Scientist: An arginine stands out from a glycine-rich loop at this site on the target, an Rrf2 family transcriptional regulator from Chloroflexota.

The target sequence is: MEITRQADYAIRAILFLSEKEGNGRSPTNVIAREKHIPPSFLAKIISQLSVAGLVQTSRGARGGVTLARPSNQINLLEVIEAIDGPIQINECALDHESCPFGKDCAVAPLWSDLQGEMVSRLRGTSFASLVHSNGKSASSN

The starting minibinder, 91 residues long, is: EDLYEQMLKTFSAVNFDDEDGYDVRMGLFNYDGEEYLALLSDKGNLQIIEMDDEPEEVFVVKKQLDLDVDESSDEEIVKYMVDLFEKYINQ

The predicted pose of the binder on its target:
């Protein structure tokens, strides 16, 4: 399993918007420049995120992109899945019909457990927490 | 797989450049197993791009339209873009 390049771009875009939360809308060229996202891919990603209800767009001189919900209510899983669809470690983890060993696969329960742990971790990680961690202070010793 | 409906469902307009007030309208659609992005500037510059995992852009349509984008409805714009793409694929 690999997070696609486009899902990575979407994470960068939401992270930027989370850093700017409460400070107006961001034009797409600013997002693309600051987060090193090719403009055409950013345009596609913004469209997908808008359809998923994660961002809002507006045109005009004070327009741009904003989060549709507070950053503490947006998690990593939903951003990734808005771009890539349901995340899975391998084909067997969610769909036993794709497993080469069929229903009696001895390894399928392991993949299912790892799948559940991964999904739980991603769902439990809000963008607000990521913005906080990005500015984390070192422990004083 | 209705191209008009696909593009209208994903259609959006957003400010691209804060200094110039430059807007972009965009829509997504699938055709013949490929995904496409349509981008239309408020100055009428249309790009339709075949989207894939490669970093390079593949432009299938690149055209300056004689269209007042700001005076056109979303439905009119989407219809115009679909009609141009359909002319391209039928050549």
């Amino acid at each position: 399993m690999e997070i696609t390049r486009q899902a990575d771009y979407a994470i960068r875009a939401i992270l930027f918007l989370s850093e700017k939360e409460g400070n107006g809308r961001s034009p797409t060229n600013v997002i693309a420049r600051e987060k090193h996202i090719p403009p055409s891919f950013l345009a596609k990603i913004i469209s997908q995120l808008s359809v998923a209800g994660l961002v809002q767009t507006s045109r005009g001189a004070r327009g741009g992109v904003t989060l549709a919900r507070p950053s503490n209510q947006i998690n990593l899983l939903e951003v990734i899945e808005a771009i890539d669809g349901p995340i899975q470690i391998n084909e067997c983890a969610l769909d036993h019909e794709s497993c080469p060993f069929g229903k009696d696969c001895a390894v399928a329960p392991l993949w299912s457990d790892l799948q559940g742990e991964m999904v739980s971790r991603l769902r439990g990680t809000s963008f607000a927490s990521l913005v906080h961690s990005n500015g984390k202070s070192a422990s004083s010793n | 797989e209705d191209l008009y409906e696909q593009m209208l469902k994903t259609f959006s307009a957003v400010n691209f450049d804060d200094e110039d007030g430059y807007d972009v309208r965009m829509g997504l659609f699938n055709y013949d197993g490929e995904e496409y992005l349509a981008l239309l500037s408020d100055k009428g510059n249309l790009q339709i791009i075949e989207m894939d995992d490669e970093p390079e852009e593949v432009f299938v349509v690149k055209k300056q339209l004689d269209l007042d984008v700001d005076e056109s409805s979303d439905e009119e714009i989407v219809k115009y873009m679909v009609d141009l793409f359909e002319k391209y694929i039928n050549q």

Colleague: All structures and effects on binding here are computed by a model, and none is measured. Each step is compared with the baseline, the best design so far.

Scientist: Binder V14 lies against target T28, T57 and G64, and binder L37 against target S40, A43 and K44. What does V14Y+L37N do?

Colleague: Predicted affinity falls sharply. The tyrosine reaches target I46 but leaves G64, and the asparagine trades leucine's packing for a hydrogen bond to the S40 backbone. Either added bulk or lost nonpolar contact could be responsible.

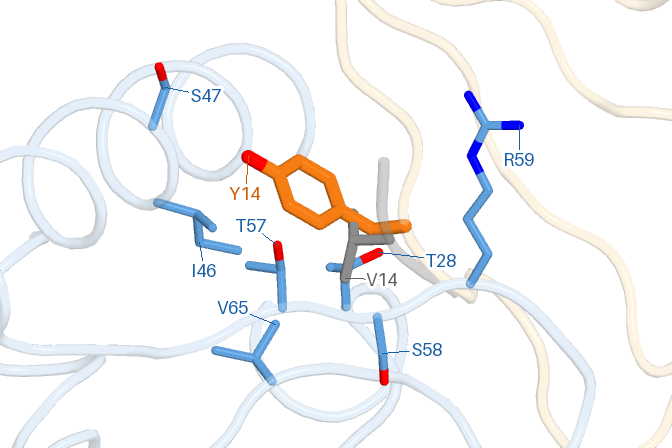
V14Y, with the old side chain gray, the new one orange, and target residues including T28, I46 and T57 blue. Only one of the repeated predictions is pictured each time, with dashes for its possible hydrogen bonds; the description keeps to bonds found in a majority of the models.

Scientist: What about M51S? That binder loop methionine touches target F41 and K44.

Colleague: There is a large fall in predicted affinity. Serine keeps K44 but loses F41, and hydrogen bonds to target S47 and T57 disappear elsewhere. It is probably too short and polar to cover the aromatic ring.

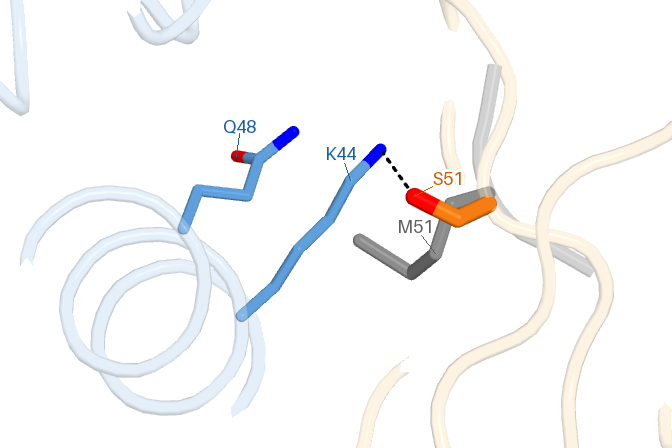
M51S near target K44 and Q48, with the old binder laid onto the new pose.

Scientist: S12, in the binder's first strand, only grazes target S47 and T57. How does S12V fare?

Colleague: Predicted affinity rises, and this becomes the baseline. Valine rests against S47. Its branched side chain probably fills the space better, and it also tends to favor strands.

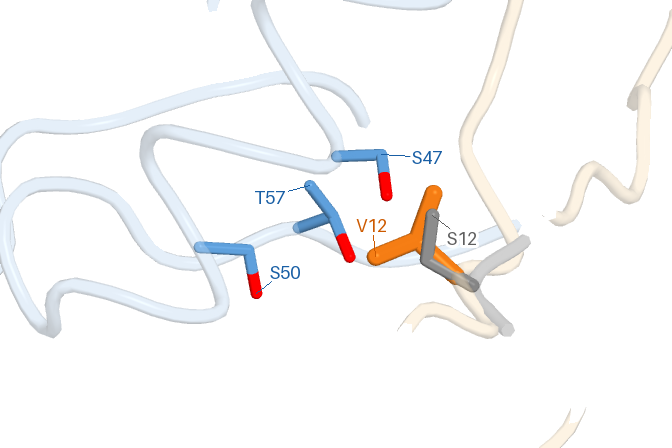
S12V beside target S47, S50 and T57.

Scientist: And A13P+N45D? The backbone of binder A13 hydrogen-bonds to target T57, while binder N45 has no lasting target contact.

Colleague: Predicted affinity falls steeply. Proline keeps the bond and meets target R59, and the aspartate stays out of contact, so the contacts don't explain the loss.

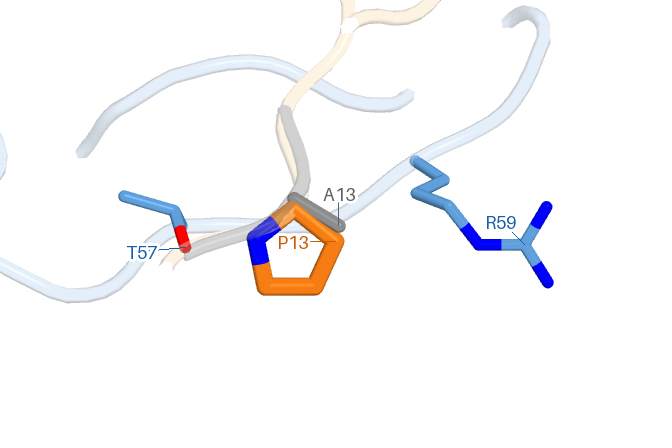
A13P beside target T57 and R59.

Scientist: What does A13P do alone, at that same backbone link to target T57?

Colleague: Again predicted affinity falls steeply, and the binder cannot be placed reliably. Proline is enough to do the damage, perhaps because it lacks a backbone NH and distorts the strand.

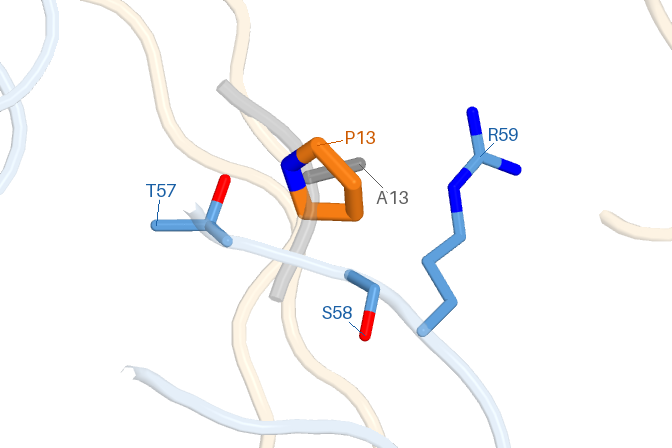
A13P near target T57, S58 and R59.

Scientist: Consider V12S+I89V. Binder V12 touches target S47, and I89, in the binder's second helix, makes no steady target contact.

Colleague: Predicted affinity falls. The restored serine only brushes target T57. That fits the earlier gain from valine, though I89V may contribute.

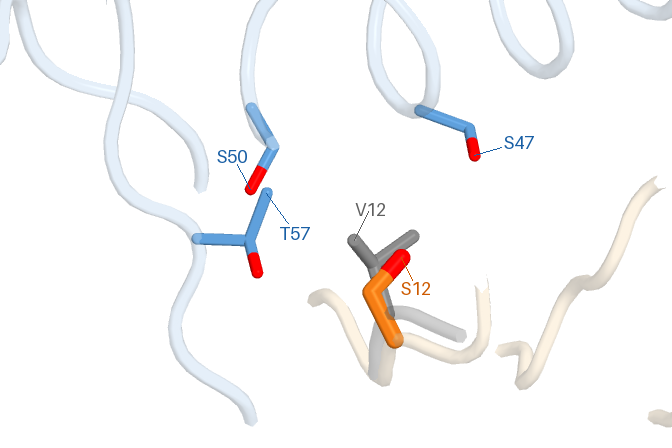
V12S beside target S47, S50 and T57.

Scientist: How about M51F, where the methionine meets target F41 and K44?

Colleague: Predicted affinity holds about level, so methionine stays. Phenylalanine keeps both contacts and adds target S40. Taken with the serine result, this suggests the position needs a sizeable nonpolar group, with some freedom of shape.

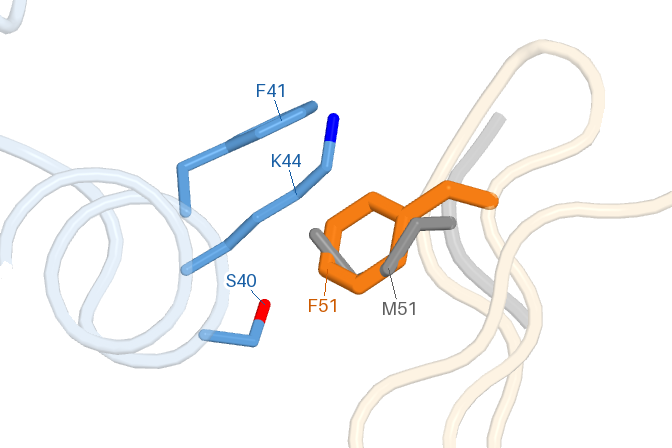
M51F beside target S40, F41 and K44.

Scientist: And F16E+M51F? Alongside that same methionine, this replaces binder F16, which leans on target N29 and bonds to it backbone to backbone.

Colleague: There is little change in predicted affinity, and neither replacement is kept. Glutamate preserves the backbone pairing and adds a hydrogen bond from its backbone to N29, while binder F51 sits as before. The ring at position 16 seems dispensable.

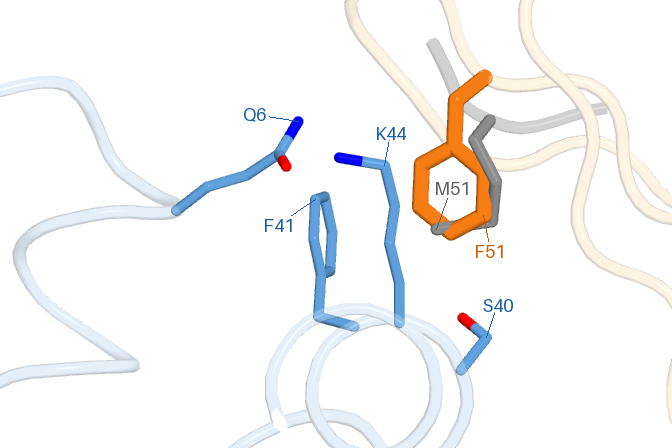
M51F among target Q6, S40, F41 and K44.

Scientist: What of F16E+M26I? Binder F16 meets target N29, and M26, in the binder's second strand, meets target A43.

Colleague: Predicted affinity rises, and both join V12 in the baseline. Glutamate bonds to N29 through its backbone, isoleucine still touches A43, and binder L37 gains contact with target K44. A stiffer, branched residue may suit this spot against the target helix. F16E looked neutral earlier, but M26I has no solo variant, so the gain belongs to the pair.

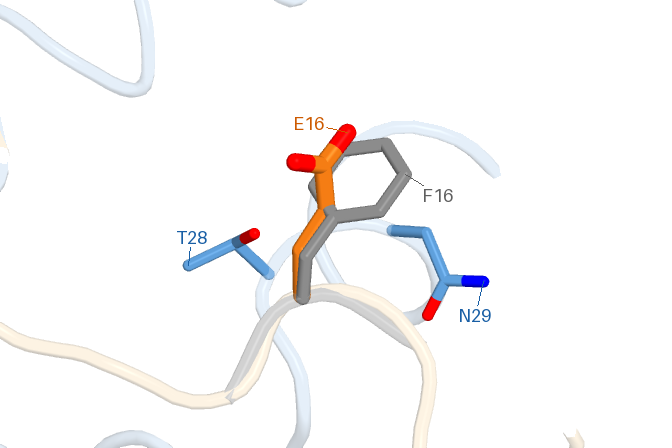
F16E beside target T28 and N29.

Scientist: Binder N15 pairs with the backbone of target T28 and S58 and contacts G60 and G63, while binder D17 hydrogen-bonds to target N29. What comes of N15Q+D17E?

Colleague: Predicted affinity is much the same, and the baseline stands. Glutamine keeps the pairing, reaches target P27 and bonds to the A61 and G63 backbones, while glutamate keeps the N29 bond. These longer side chains apparently do an equivalent job.

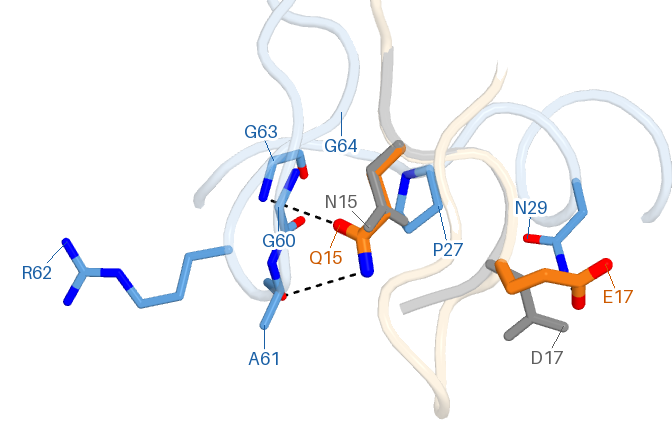
N15Q+D17E near target P27, N29 and the loop around G60 to G63.

Scientist: Take A13Y+D53W. Through their backbones, binder A13 bonds to target T57 and binder D53 to target R5.

Colleague: Predicted affinity falls a long way. Tyrosine keeps the T57 bond and touches target R59, but tryptophan loses R5 and only skims target Q6 and F41. Bonds from binder D17 and D18 to target N29 and R62 also vanish. Either bulky residue might shift the fit.

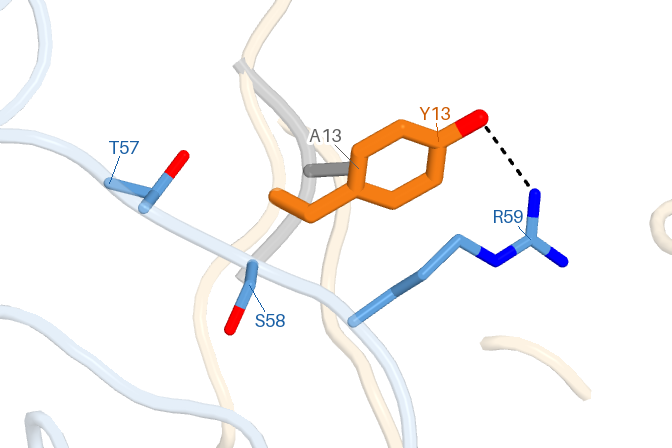
A13Y beside target T57, S58 and R59.

Scientist: What happens with E35Y+D53G? Binder E35 forms a salt bridge with target K44, and binder D53 has that link to target R5.

Colleague: The fall in predicted affinity is large, with no trustworthy arrangement of the complex to inspect. Losing the charge pair could matter, as could loosening the loop with glycine.

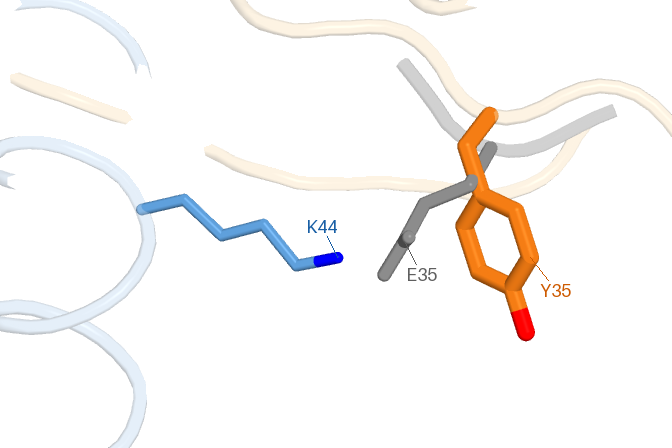
E35Y near target K44, with the variant laid onto the earlier design's pose.

Scientist: And V14T, where the valine lies against target T28, T57 and G64?

Colleague: Predicted affinity hardly moves, and valine is retained. Threonine touches T57 and hydrogen-bonds to the G64 backbone. It has nearly valine's shape, and the new bond may offset the reduced packing.

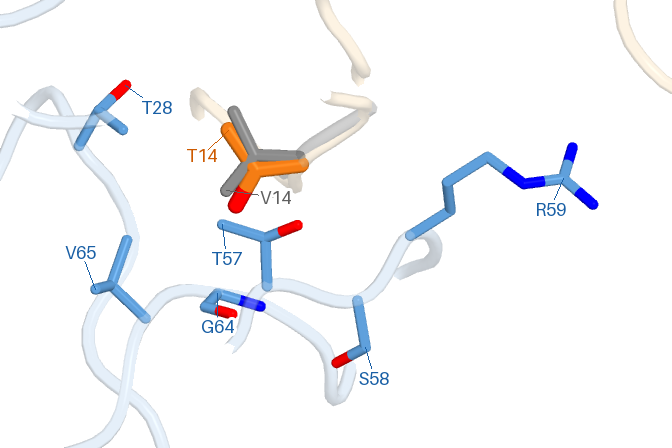
V14T among target T28, T57 and G64.

Scientist: Binder I49 just brushes target S40, and binder D70 forms a salt bridge with target R59, the loop arginine. How does I49H+D70E do?

Colleague: It leaves predicted affinity about unchanged and is not carried forward. Histidine makes no steady target contact, and glutamate scarcely reaches R59, which suggests this salt bridge is not essential.

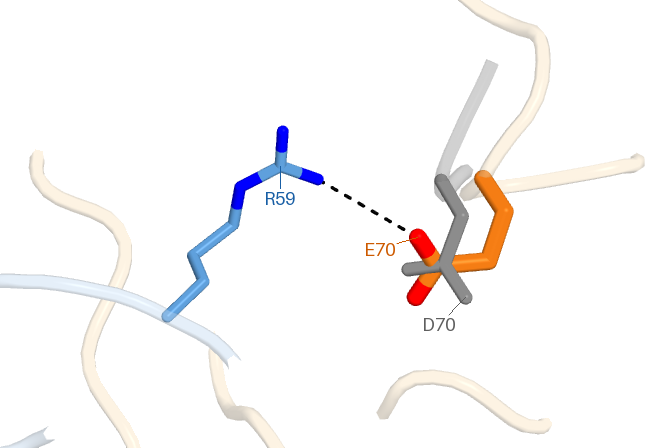
D70E beside target R59.

Scientist: What about D23Q+L39W? Binder D23 lies against target R59 and bonds to the G60 backbone, while binder L39 grazes target A43.

Colleague: Predicted affinity falls heavily. Glutamine keeps R59 but loses G60, and tryptophan settles against A43. The binder's first strand loses hydrogen bonds to target T57, S58 and N29. The missing aspartate or the added bulk could be dislodging it.

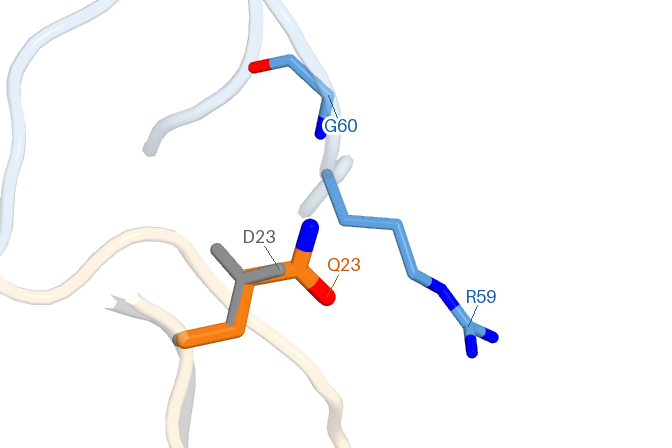
D23Q beside target R59 and G60.

Scientist: And T10F+E35I? T10, in the binder's first helix, bonds through its backbone to target S47, and binder E35 pairs with target K44.

Colleague: Predicted affinity falls far, and the binder's placement is uncertain. This is another pair that removes the charge facing K44, but crowding by phenylalanine is also plausible.

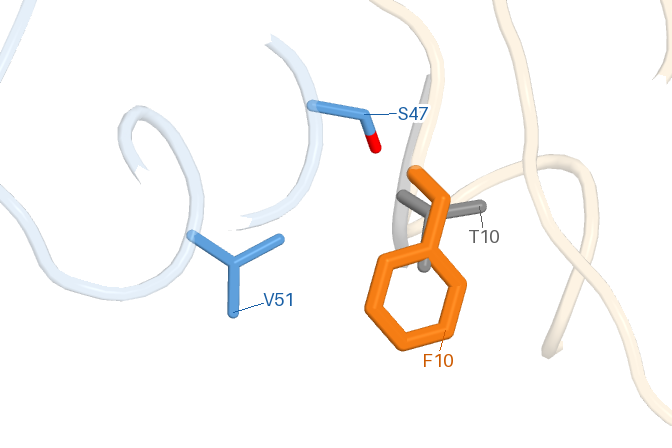
T10F near target S47 and V51, with the variant laid onto the earlier design's pose.

Scientist: Binder I26 rests on target A43, and binder D70 pairs with target R59. What does I26E+D70A give?

Colleague: A steep fall in predicted affinity, with no dependable model of the complex. Since weakening the R59 bridge seemed tolerable before, I suspect the charge placed against nonpolar A43, though the replacements aren't separated.

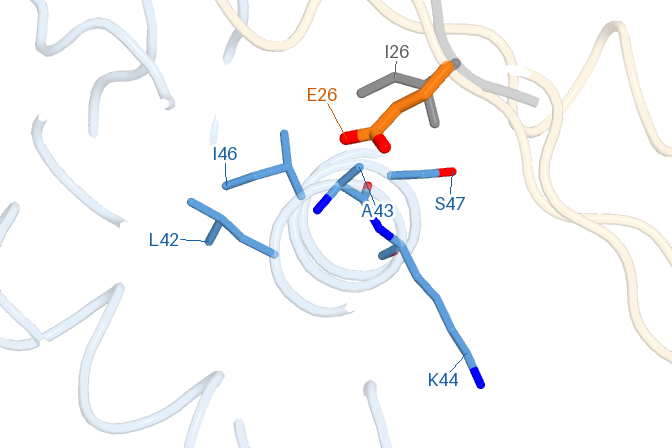
I26E near target A43, I46 and S47, with the variant laid onto the earlier design's pose.

Scientist: How about D23W, at the aspartate that touches target R59 and bonds to G60?

Colleague: Predicted affinity falls. Tryptophan still lies against R59, but the G60 bond goes, as does the one from binder D18 to target R62. Glutamine also loses G60, so a short, acidic hydrogen-bond acceptor probably suits this arginine-bearing loop.

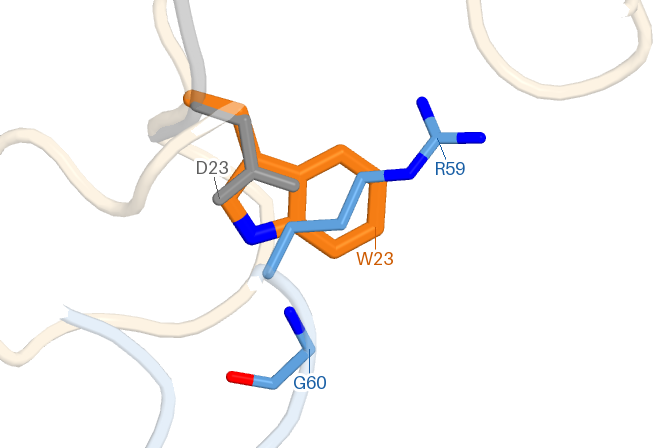
D23W beside target R59 and G60.

Scientist: Which design comes out best?

Colleague: The one carrying S12V+F16E+M26I, whose predicted affinity is far above the start and whose interface is modelled with confidence.

Its sequence is: EDLYEQMLKTFVAVNEDDEDGYDVRIGLFNYDGEEYLALLSDKGNLQIIEMDDEPEEVFVVKKQLDLDVDESSDEEIVKYMVDLFEKYINQ

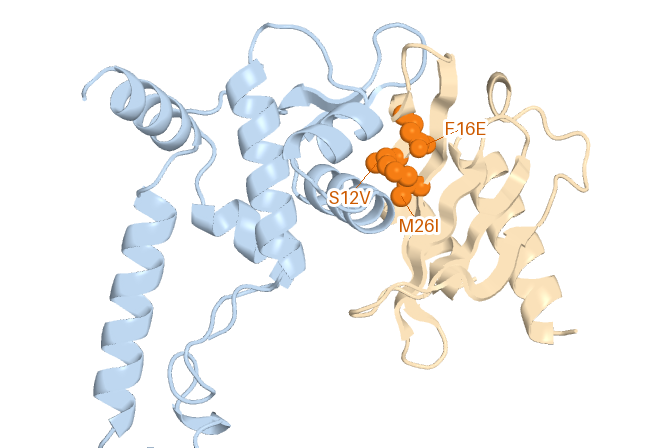
The whole final complex, with the target pale blue, the binder pale orange, and the side chains changed by S12V+F16E+M26I as orange spheres.

Scientist: So what does this target want from a binder?

Colleague: The predictions favor a first strand whose backbone, at binder positions 13, 15 and 16, hydrogen-bonds to target T57, S58, T28 and N29. Along it they prefer valine over serine at 12, accept valine or threonine at 14, and allow some variety at 15 to 17. Against the target helix from S40 to S47, they favor nonpolar binder side chains: I26, L28 and L37 in the best design, and methionine or phenylalanine at 51 to cover target F41. They also favor aspartate at binder 23 for target G60, and possibly glutamate at 35 for target K44, while the bridge from binder D70 looks less important.

They argue most directly against proline at binder 13, serine at 51 and tryptophan at 23. Large aromatics at 10, 13, 14 or 39, polar residues at 26 or 37, and removal of binder E35 or D53 also merit caution, though that evidence comes only from paired replacements.